# Fitting a nanobody to the strands of archease

A glutamate on a β-strand of the protein archease is the most distinctive residue of this site: the starting nanobody meets it with an arginine, a phenylalanine and a valine.

Target sequence: MMPAFETFEHGADVGVRGFGNTLEEAFANGAKAMFSVMVDIERVEAKDTFEIECSSYDLETLFVEWLNRLLTLAGTERVVFSEFRVHIKDYNLKALALGERFDPKRHEPSVEVKGATYSMLKVEKKNHQFMAQCVVDV

Starting binder: EVQLVESGGGLVQPGRSLTLSCAASGSITDDYVDGWYRQAPGKQRELVAAIWLESTAYADSVKGRFTISRDNAKNSIYLQMNSLRPEDTALYYCARREDFLSFERYWGQGTQVTVSS

The two are predicted to dock like this:
Amino acid sequence: MMPAFETFEHGADVGVRGFGNTLEEAFANGAKAMFSVMVDIERVEAKDTFEIECSSYDLETLFVEWLNRLLTLAGTERVVFSEFRVHIKDYNLKALALGERFDPKRHEPSVEVKGATYSMLKVEKKNHQFMAQCVVDV
Amino acid sequence: EVQLVESGGGLVQPGRSLTLSCAASGSITDDYVDGWYRQAPGKQRELVAAIWLESTAYADSVKGRFTISRDNAKNSIYLQMNSLRPEDTALYYCARREDFLSFERYWGQGTQVTVSS
């Protein structure tokens, strides 16, 4: 049985991996993996919605752009996210991110993610399952 | 240009059900981000439920009890609230974000829901 997401060791940094029955689900769960590195994602409540739109040249670069747009939005709005709804058409992504204002006492912060990278970047479909992964700098 | 009018609020006993309705004006499309929010006295406005395309999302405190739905033919958004509790007491607002590139969210005037014995 596949988890929704997982993290993996990559030297001083962290790999993030999302799985799904759809490409959109895998992208959503990849984002969950990234935010789980930074906070206790189970303590993040869905108190508001935030829209993201981005595009790229292929699905792998789109995944990196997706994660980096989320980091920019989280920093700008001073929020953290726990749930995502993703729609992808060609290489254009629109998404709804759900979360709340960052609370360092309740969200149990761990490590800051500085950016998503192209290291170990992969978006693939195997056995009717999608997977999206990359290394994030911490 | 978008007008949102909520209705269906009222005083109900704990454990009862209530349906909120939100009539929207303007164009009809399914890519709007629609939601219900609530604000209790002394608290910040918070999400209750959102609907976008075929996806729905709920605050943890209402999962399994509340259901958001949308009828595009009537340009209307609904919130079915079951098993109501005193802590659900709040002013409930309908909200719509029409343009994904726009930062503006349109709000209704609110409808009061009071859950008390």

That glutamate is the target's Glu51. Numbering runs sequentially along each chain, with no antibody scheme applied. All structures and binding effects here are computed, and none is measured. Each mutant is made from, and compared with, the best design so far.

## CDR3 and CDR2 against the strands

Problem: What does Phe100Tyr do in the binder's CDR3 loop?

Solution: The mutant is far less likely to bind, by the model. Phe100 rests against the target's Glu51, Lys94 and Ala95, whereas the tyrosine version cannot be placed reliably. The added hydroxyl may lack room or a partner.

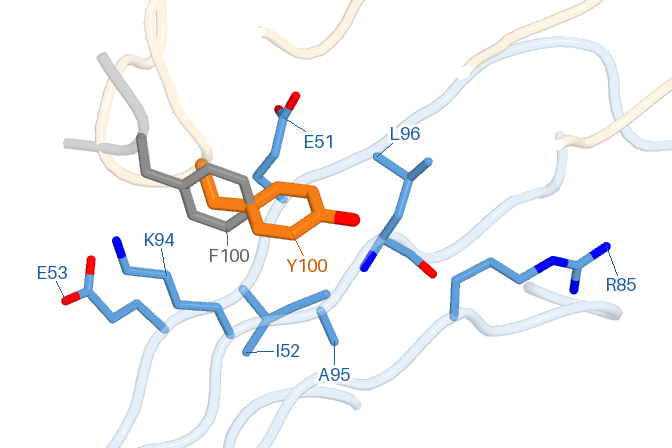
Phe100Tyr is overlaid on the earlier pose near target Glu51, Lys94 and Ala95, with the old side chain gray, the new one orange and target residues blue. These views use one predicted model apiece and draw its polar contacts as dashes; a bond that most other predictions lack is treated as absent in the text.

Problem: How does Arg97Tyr, also in CDR3, fare?

Solution: The model makes binding much less likely. Arg97 lies against target Glu51 and forms a salt bridge with it. The mutant's position is uncertain, but a neutral tyrosine cannot supply that charge pairing.

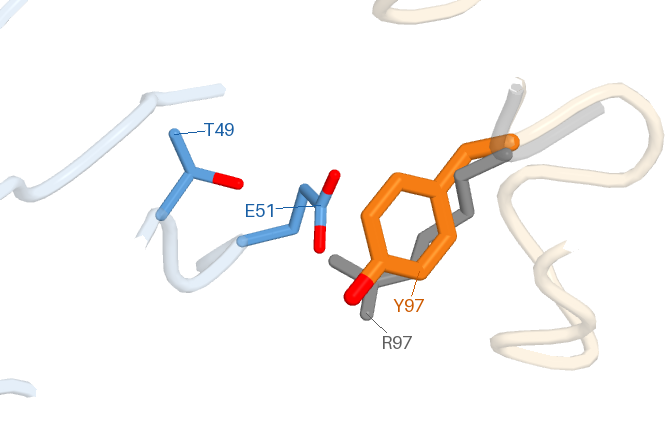
Arg97Tyr is laid onto the earlier pose beside target Thr49 and Glu51.

Problem: What follows from Ala57Arg+Phe100Arg, in CDR2 and CDR3?

Solution: Predicted binding becomes far less likely. Ala57 originally touches target Leu98, and Phe100 sits by target Glu51, Lys94 and Ala95. No dependable complex emerges afterwards. Long, charged side chains may suit these packing sites poorly, though the two effects cannot be separated.

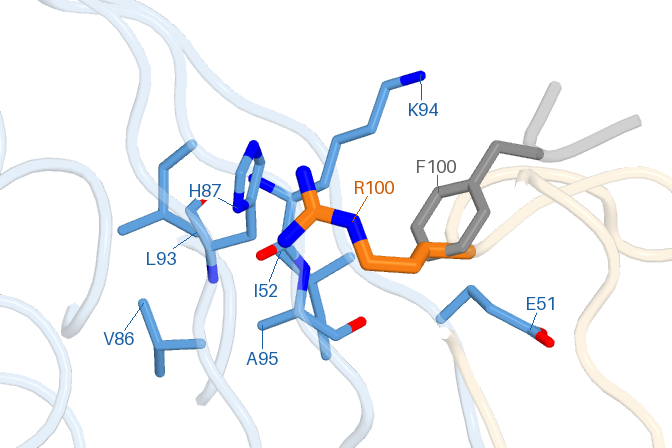
Phe100Arg is superimposed on the earlier pose near target Glu51, Lys94 and Ala95.

Problem: What happens with Arg97Leu?

Solution: This mutant is much less likely to bind in the model, which finds no settled pose for it. Leucine offers hydrocarbon surface but, like tyrosine, no positive charge for target Glu51, suggesting that packing alone is insufficient.

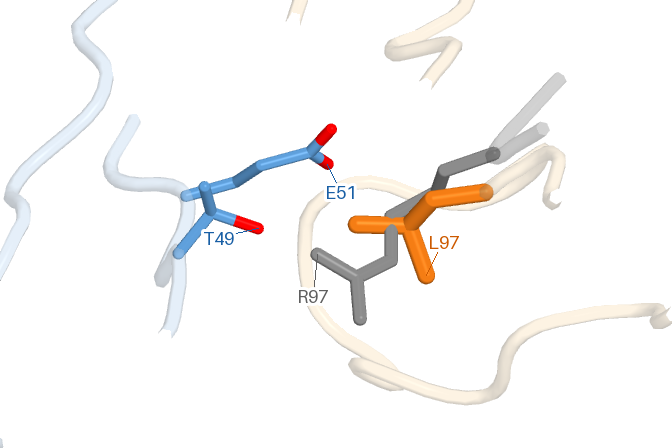
Arg97Leu is shown with target Thr49 and Glu51.

Problem: How does Ala57Asp affect the design?

Solution: Its computed likelihood of binding falls sharply. Alanine's methyl group meets target Leu98, while the aspartate mutant has no trustworthy placement. A carboxylate is probably costly to shield from water beside that leucine.

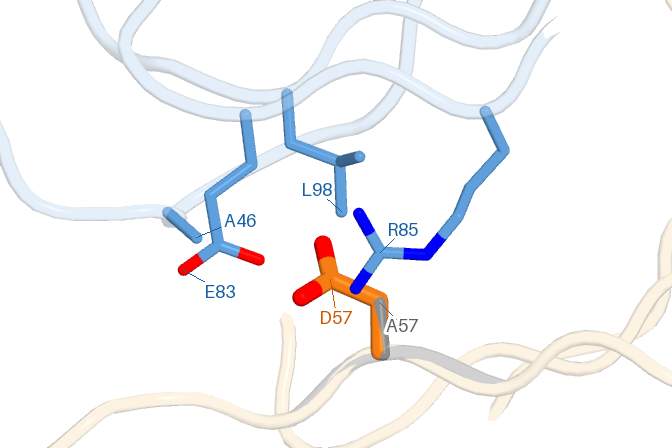
Ala57Asp is overlaid on the earlier pose near target Glu83, Arg85 and Leu98.

Problem: What about Thr56Val, next door in CDR2?

Solution: By the model, binding is about as likely as before, and Thr56 stays. Both residues hydrogen-bond to target Arg85 through their backbone, which may explain why exchanging a side-chain hydroxyl for a methyl matters little.

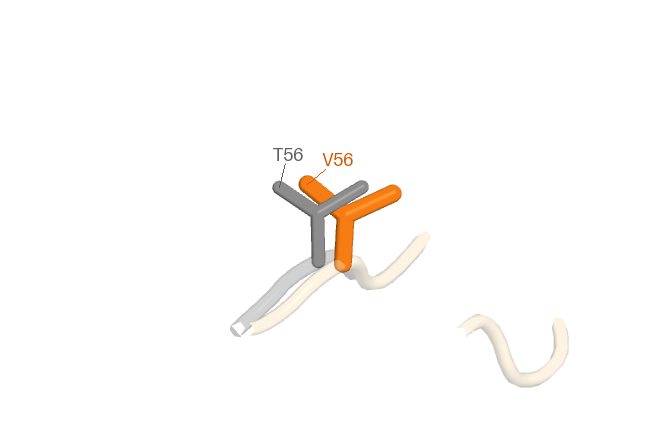
Thr56Val is shown with no target residue close enough to draw.

Problem: What does Ala57Lys do?

Solution: It leaves the binder far less likely to bind, by the model. Alanine's contact with target Leu98 gives way to an unresolved pose. Since both charges fare badly here, the position appears to need something small and nonpolar.

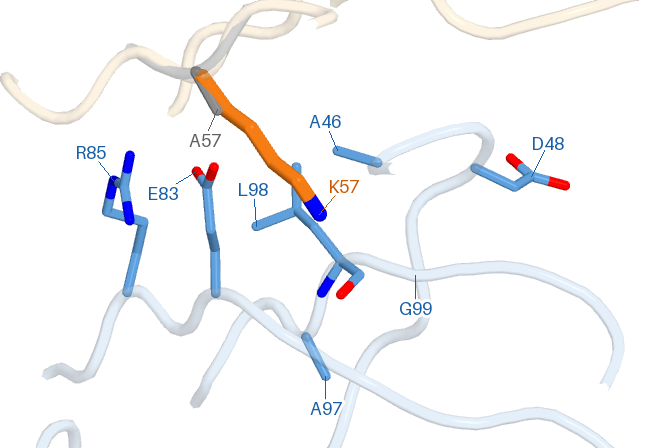
Ala57Lys is laid onto the earlier pose near target Asp48, Glu83 and Leu98.

Problem: How does Phe100Met compare?

Solution: Binding is predicted to be much less likely, so the starting binder remains the best design so far. The mutant cannot be positioned with confidence. Methionine is hydrophobic, but its flexible chain may not reproduce the flat ring's fit against target Glu51, Lys94 and Ala95.

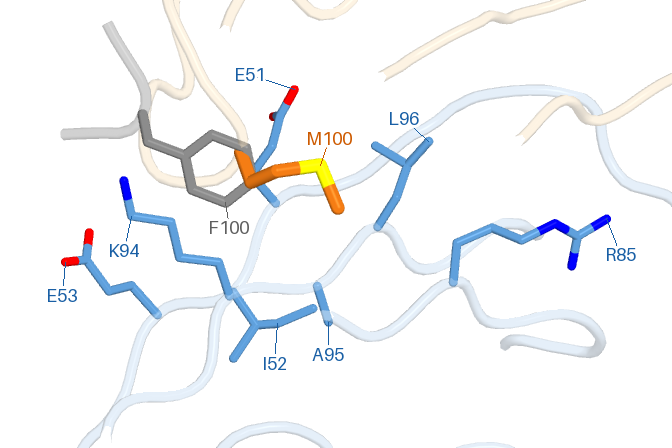
Phe100Met is superimposed on the earlier pose near target Glu51, Lys94 and Ala95.

## Along the CDR3 loop

Problem: What is the effect of Phe103Arg?

Solution: The mutant is far more likely to bind, by the model, and becomes the best design so far. Phe103 has no lasting target contact, whereas arginine forms a salt bridge with Glu77 on a target helix. Its reach and positive charge plausibly suit this acidic neighbour.

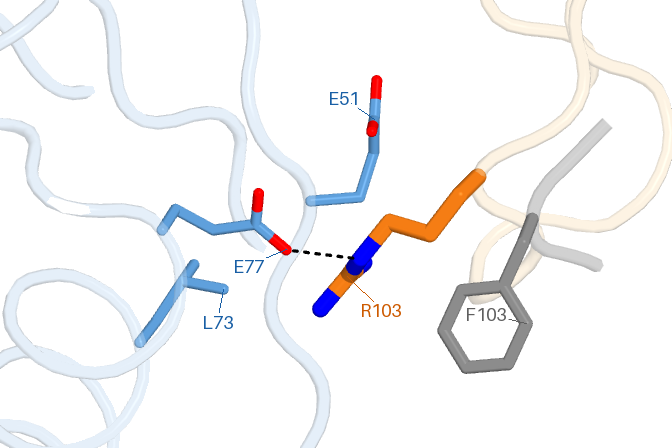
Phe103Arg is shown with target Glu51, Leu73 and Glu77.

Problem: With Arg103 in place, what does Asp99Glu do?

Solution: The modelled chance of binding is essentially unchanged, and Asp99 stays. Aspartate makes no steady contact, and glutamate only grazes target Glu51. Binder Leu101 gains packing and a backbone hydrogen bond to Glu51, while binder Arg97 loses its packing there and Arg103 loses its bridge to target Glu77. These shifts may offset one another.

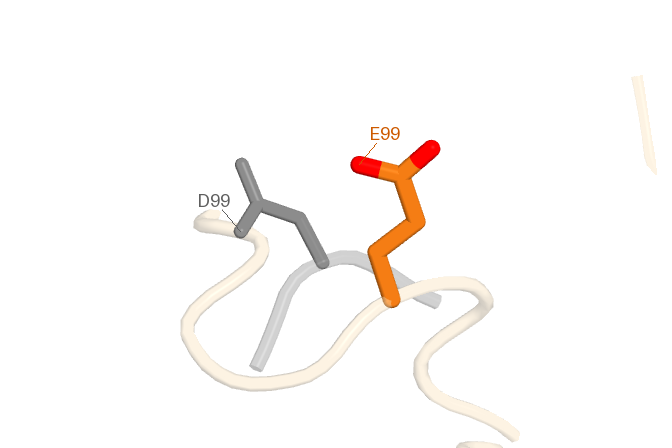
Asp99Glu appears with no target residue near enough to draw.

Problem: How does Phe100Pro fare?

Solution: The model rates it less likely to bind, and it is set aside. In the best design so far, Phe100 spans target Glu51, Ile52, Lys94, Ala95 and Leu96; proline reaches only Glu51 and Glu53. Binder Trp52 and Leu101 also lose contacts, although Arg97 and Arg103 gain some. The smaller ring seems unable to cover both strands.

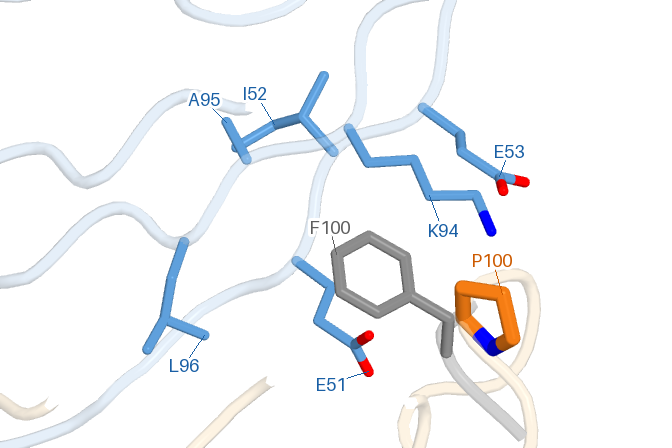
Phe100Pro is shown with target Glu51, Glu53, Lys94 and Leu96.

## CDR1 and its neighbouring loops

Problem: What comes of Asp31Glu+Leu53Phe, in CDR1 and CDR2?

Solution: The pair makes binding far less likely in the model and is dropped. Beforehand, binder Asp31 brushes target Lys94 and binder Leu53 leans on target His87; afterwards, no reliable pose is found. The ring may crowd His87, but neither replacement is tested alone.

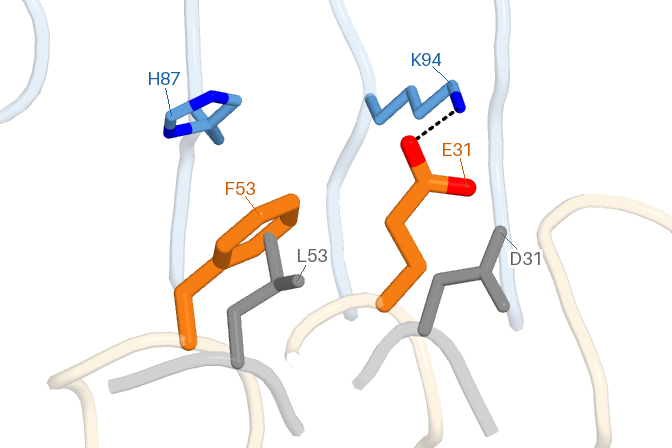
Asp31Glu+Leu53Phe is shown with target His87 and Lys94.

Problem: What does Trp52Tyr+Arg97His do across CDR2 and CDR3?

Solution: This mutant is much less likely to bind, by the model, and is not kept. Tyr52 retains tryptophan's contacts with target Lys94, Ala95 and Leu96 but loses His87. His97 still touches target Glu51, with a hydrogen bond replacing the salt bridge. Binder Phe100 also loses target Lys94, Ala95 and Leu96, despite new contacts from binder Leu47, Ser55 and Arg105. Reduced aromatic coverage and lost charge may both contribute.

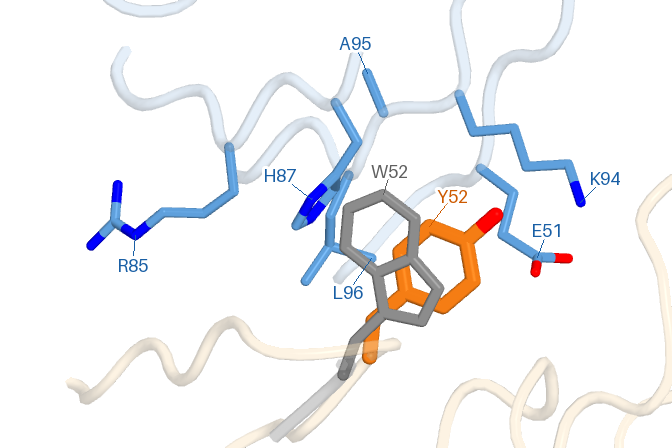
Trp52Tyr is shown with target His87, Lys94, Ala95 and Leu96.

Problem: How does Asp31Glu+Glu98Val, in CDR1 and CDR3, compare?

Solution: By the model, binding is more likely, and both replacements carry forward. The longer Glu31 turns a glancing contact with target Lys94 into a salt bridge, and binder Arg105 gains a hydrogen bond to the backbone of target Thr49. Position 98 has no steady contact either way, yet removing its charge could help near an acidic surface, so the credit cannot be assigned.

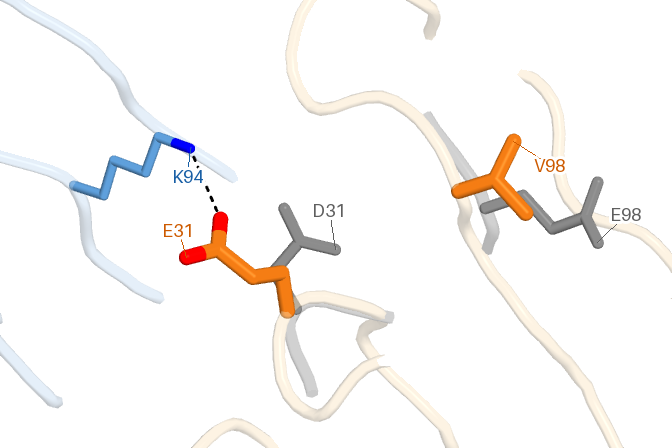
Asp31Glu+Glu98Val is shown with target Lys94.

Problem: What happens with Leu53Tyr+Ser55Tyr in CDR2?

Solution: The predicted likelihood of binding drops steeply, and the pair is discarded. Position 53 still meets target His87, and position 55 keeps target Arg85 while adding packing on Val86 and a hydrogen bond to its backbone. These contacts do not explain the loss.

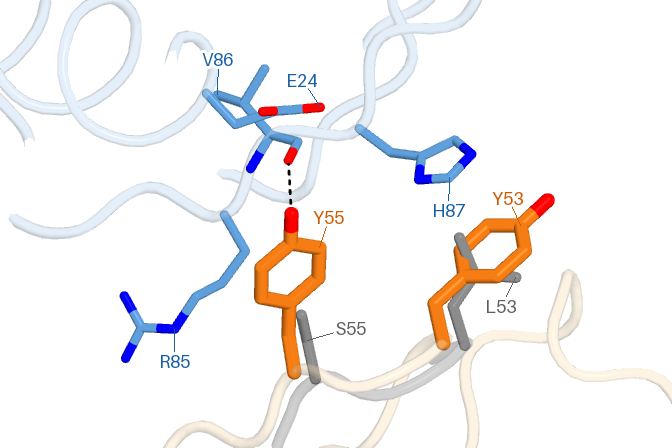
Leu53Tyr+Ser55Tyr is shown with target Arg85, Val86 and His87.

Problem: What is the effect of Asp34Met in CDR1?

Solution: The mutant is more likely to bind, by the model, and is kept. Neither residue steadily touches the target, so the effect is probably indirect. Binder Arg97 gains a hydrogen bond to the backbone of target Thr49 as Arg105 loses its own, and binder Leu101 settles against target Glu51. Meanwhile, Glu31 loses its bridge to target Lys94, and Phe100 leaves target Ile52.

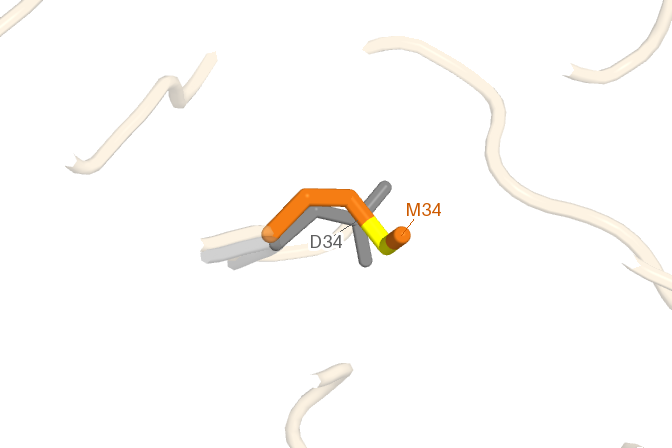
Asp34Met is shown without target residues, none being close enough to draw.

## The whole interface

The best design overall carries Asp31Glu+Asp34Met+Glu98Val+Phe103Arg. By the model, it is far more likely to bind than the starting binder, and its interface is predicted with confidence.

Final binder: EVQLVESGGGLVQPGRSLTLSCAASGSITDEYVMGWYRQAPGKQRELVAAIWLESTAYADSVKGRFTISRDNAKNSIYLQMNSLRPEDTALYYCARRVDFLSRERYWGQGTQVTVSS

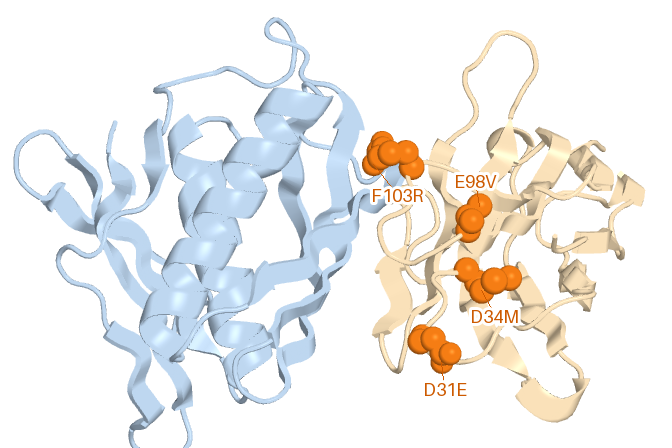
The final complex shows the target in pale blue and the binder in pale orange, with side chains that differ from the start as orange spheres.

The predictions favor positive binder residues facing the target's acids: Arg97 at Glu51, Arg105 at Asp48 and Lys63 at Glu83. They also favor binder Arg103, Met34 and the Glu31 and Val98 pair, although none holds a steady target contact in the final complex.

For packing, they favor binder Phe100 across target Glu51, Lys94 and Leu96, Trp52 over target His87 through to the neighbouring Leu96, and a small Ala57 against target Leu98. Binder Val33 and Leu101 add nonpolar contact around target Glu51, while framework Leu47 pairs its backbone with target Lys47. Binder position 56 accepts threonine or valine.

In the binder, the predictions argue against losing the charge at 97, adding a charge at 57, or exchanging the phenylalanine at 100. Aromatic rings at 53 and 55 and a smaller ring at 52 also look unfavorable, though that evidence comes only from paired replacements.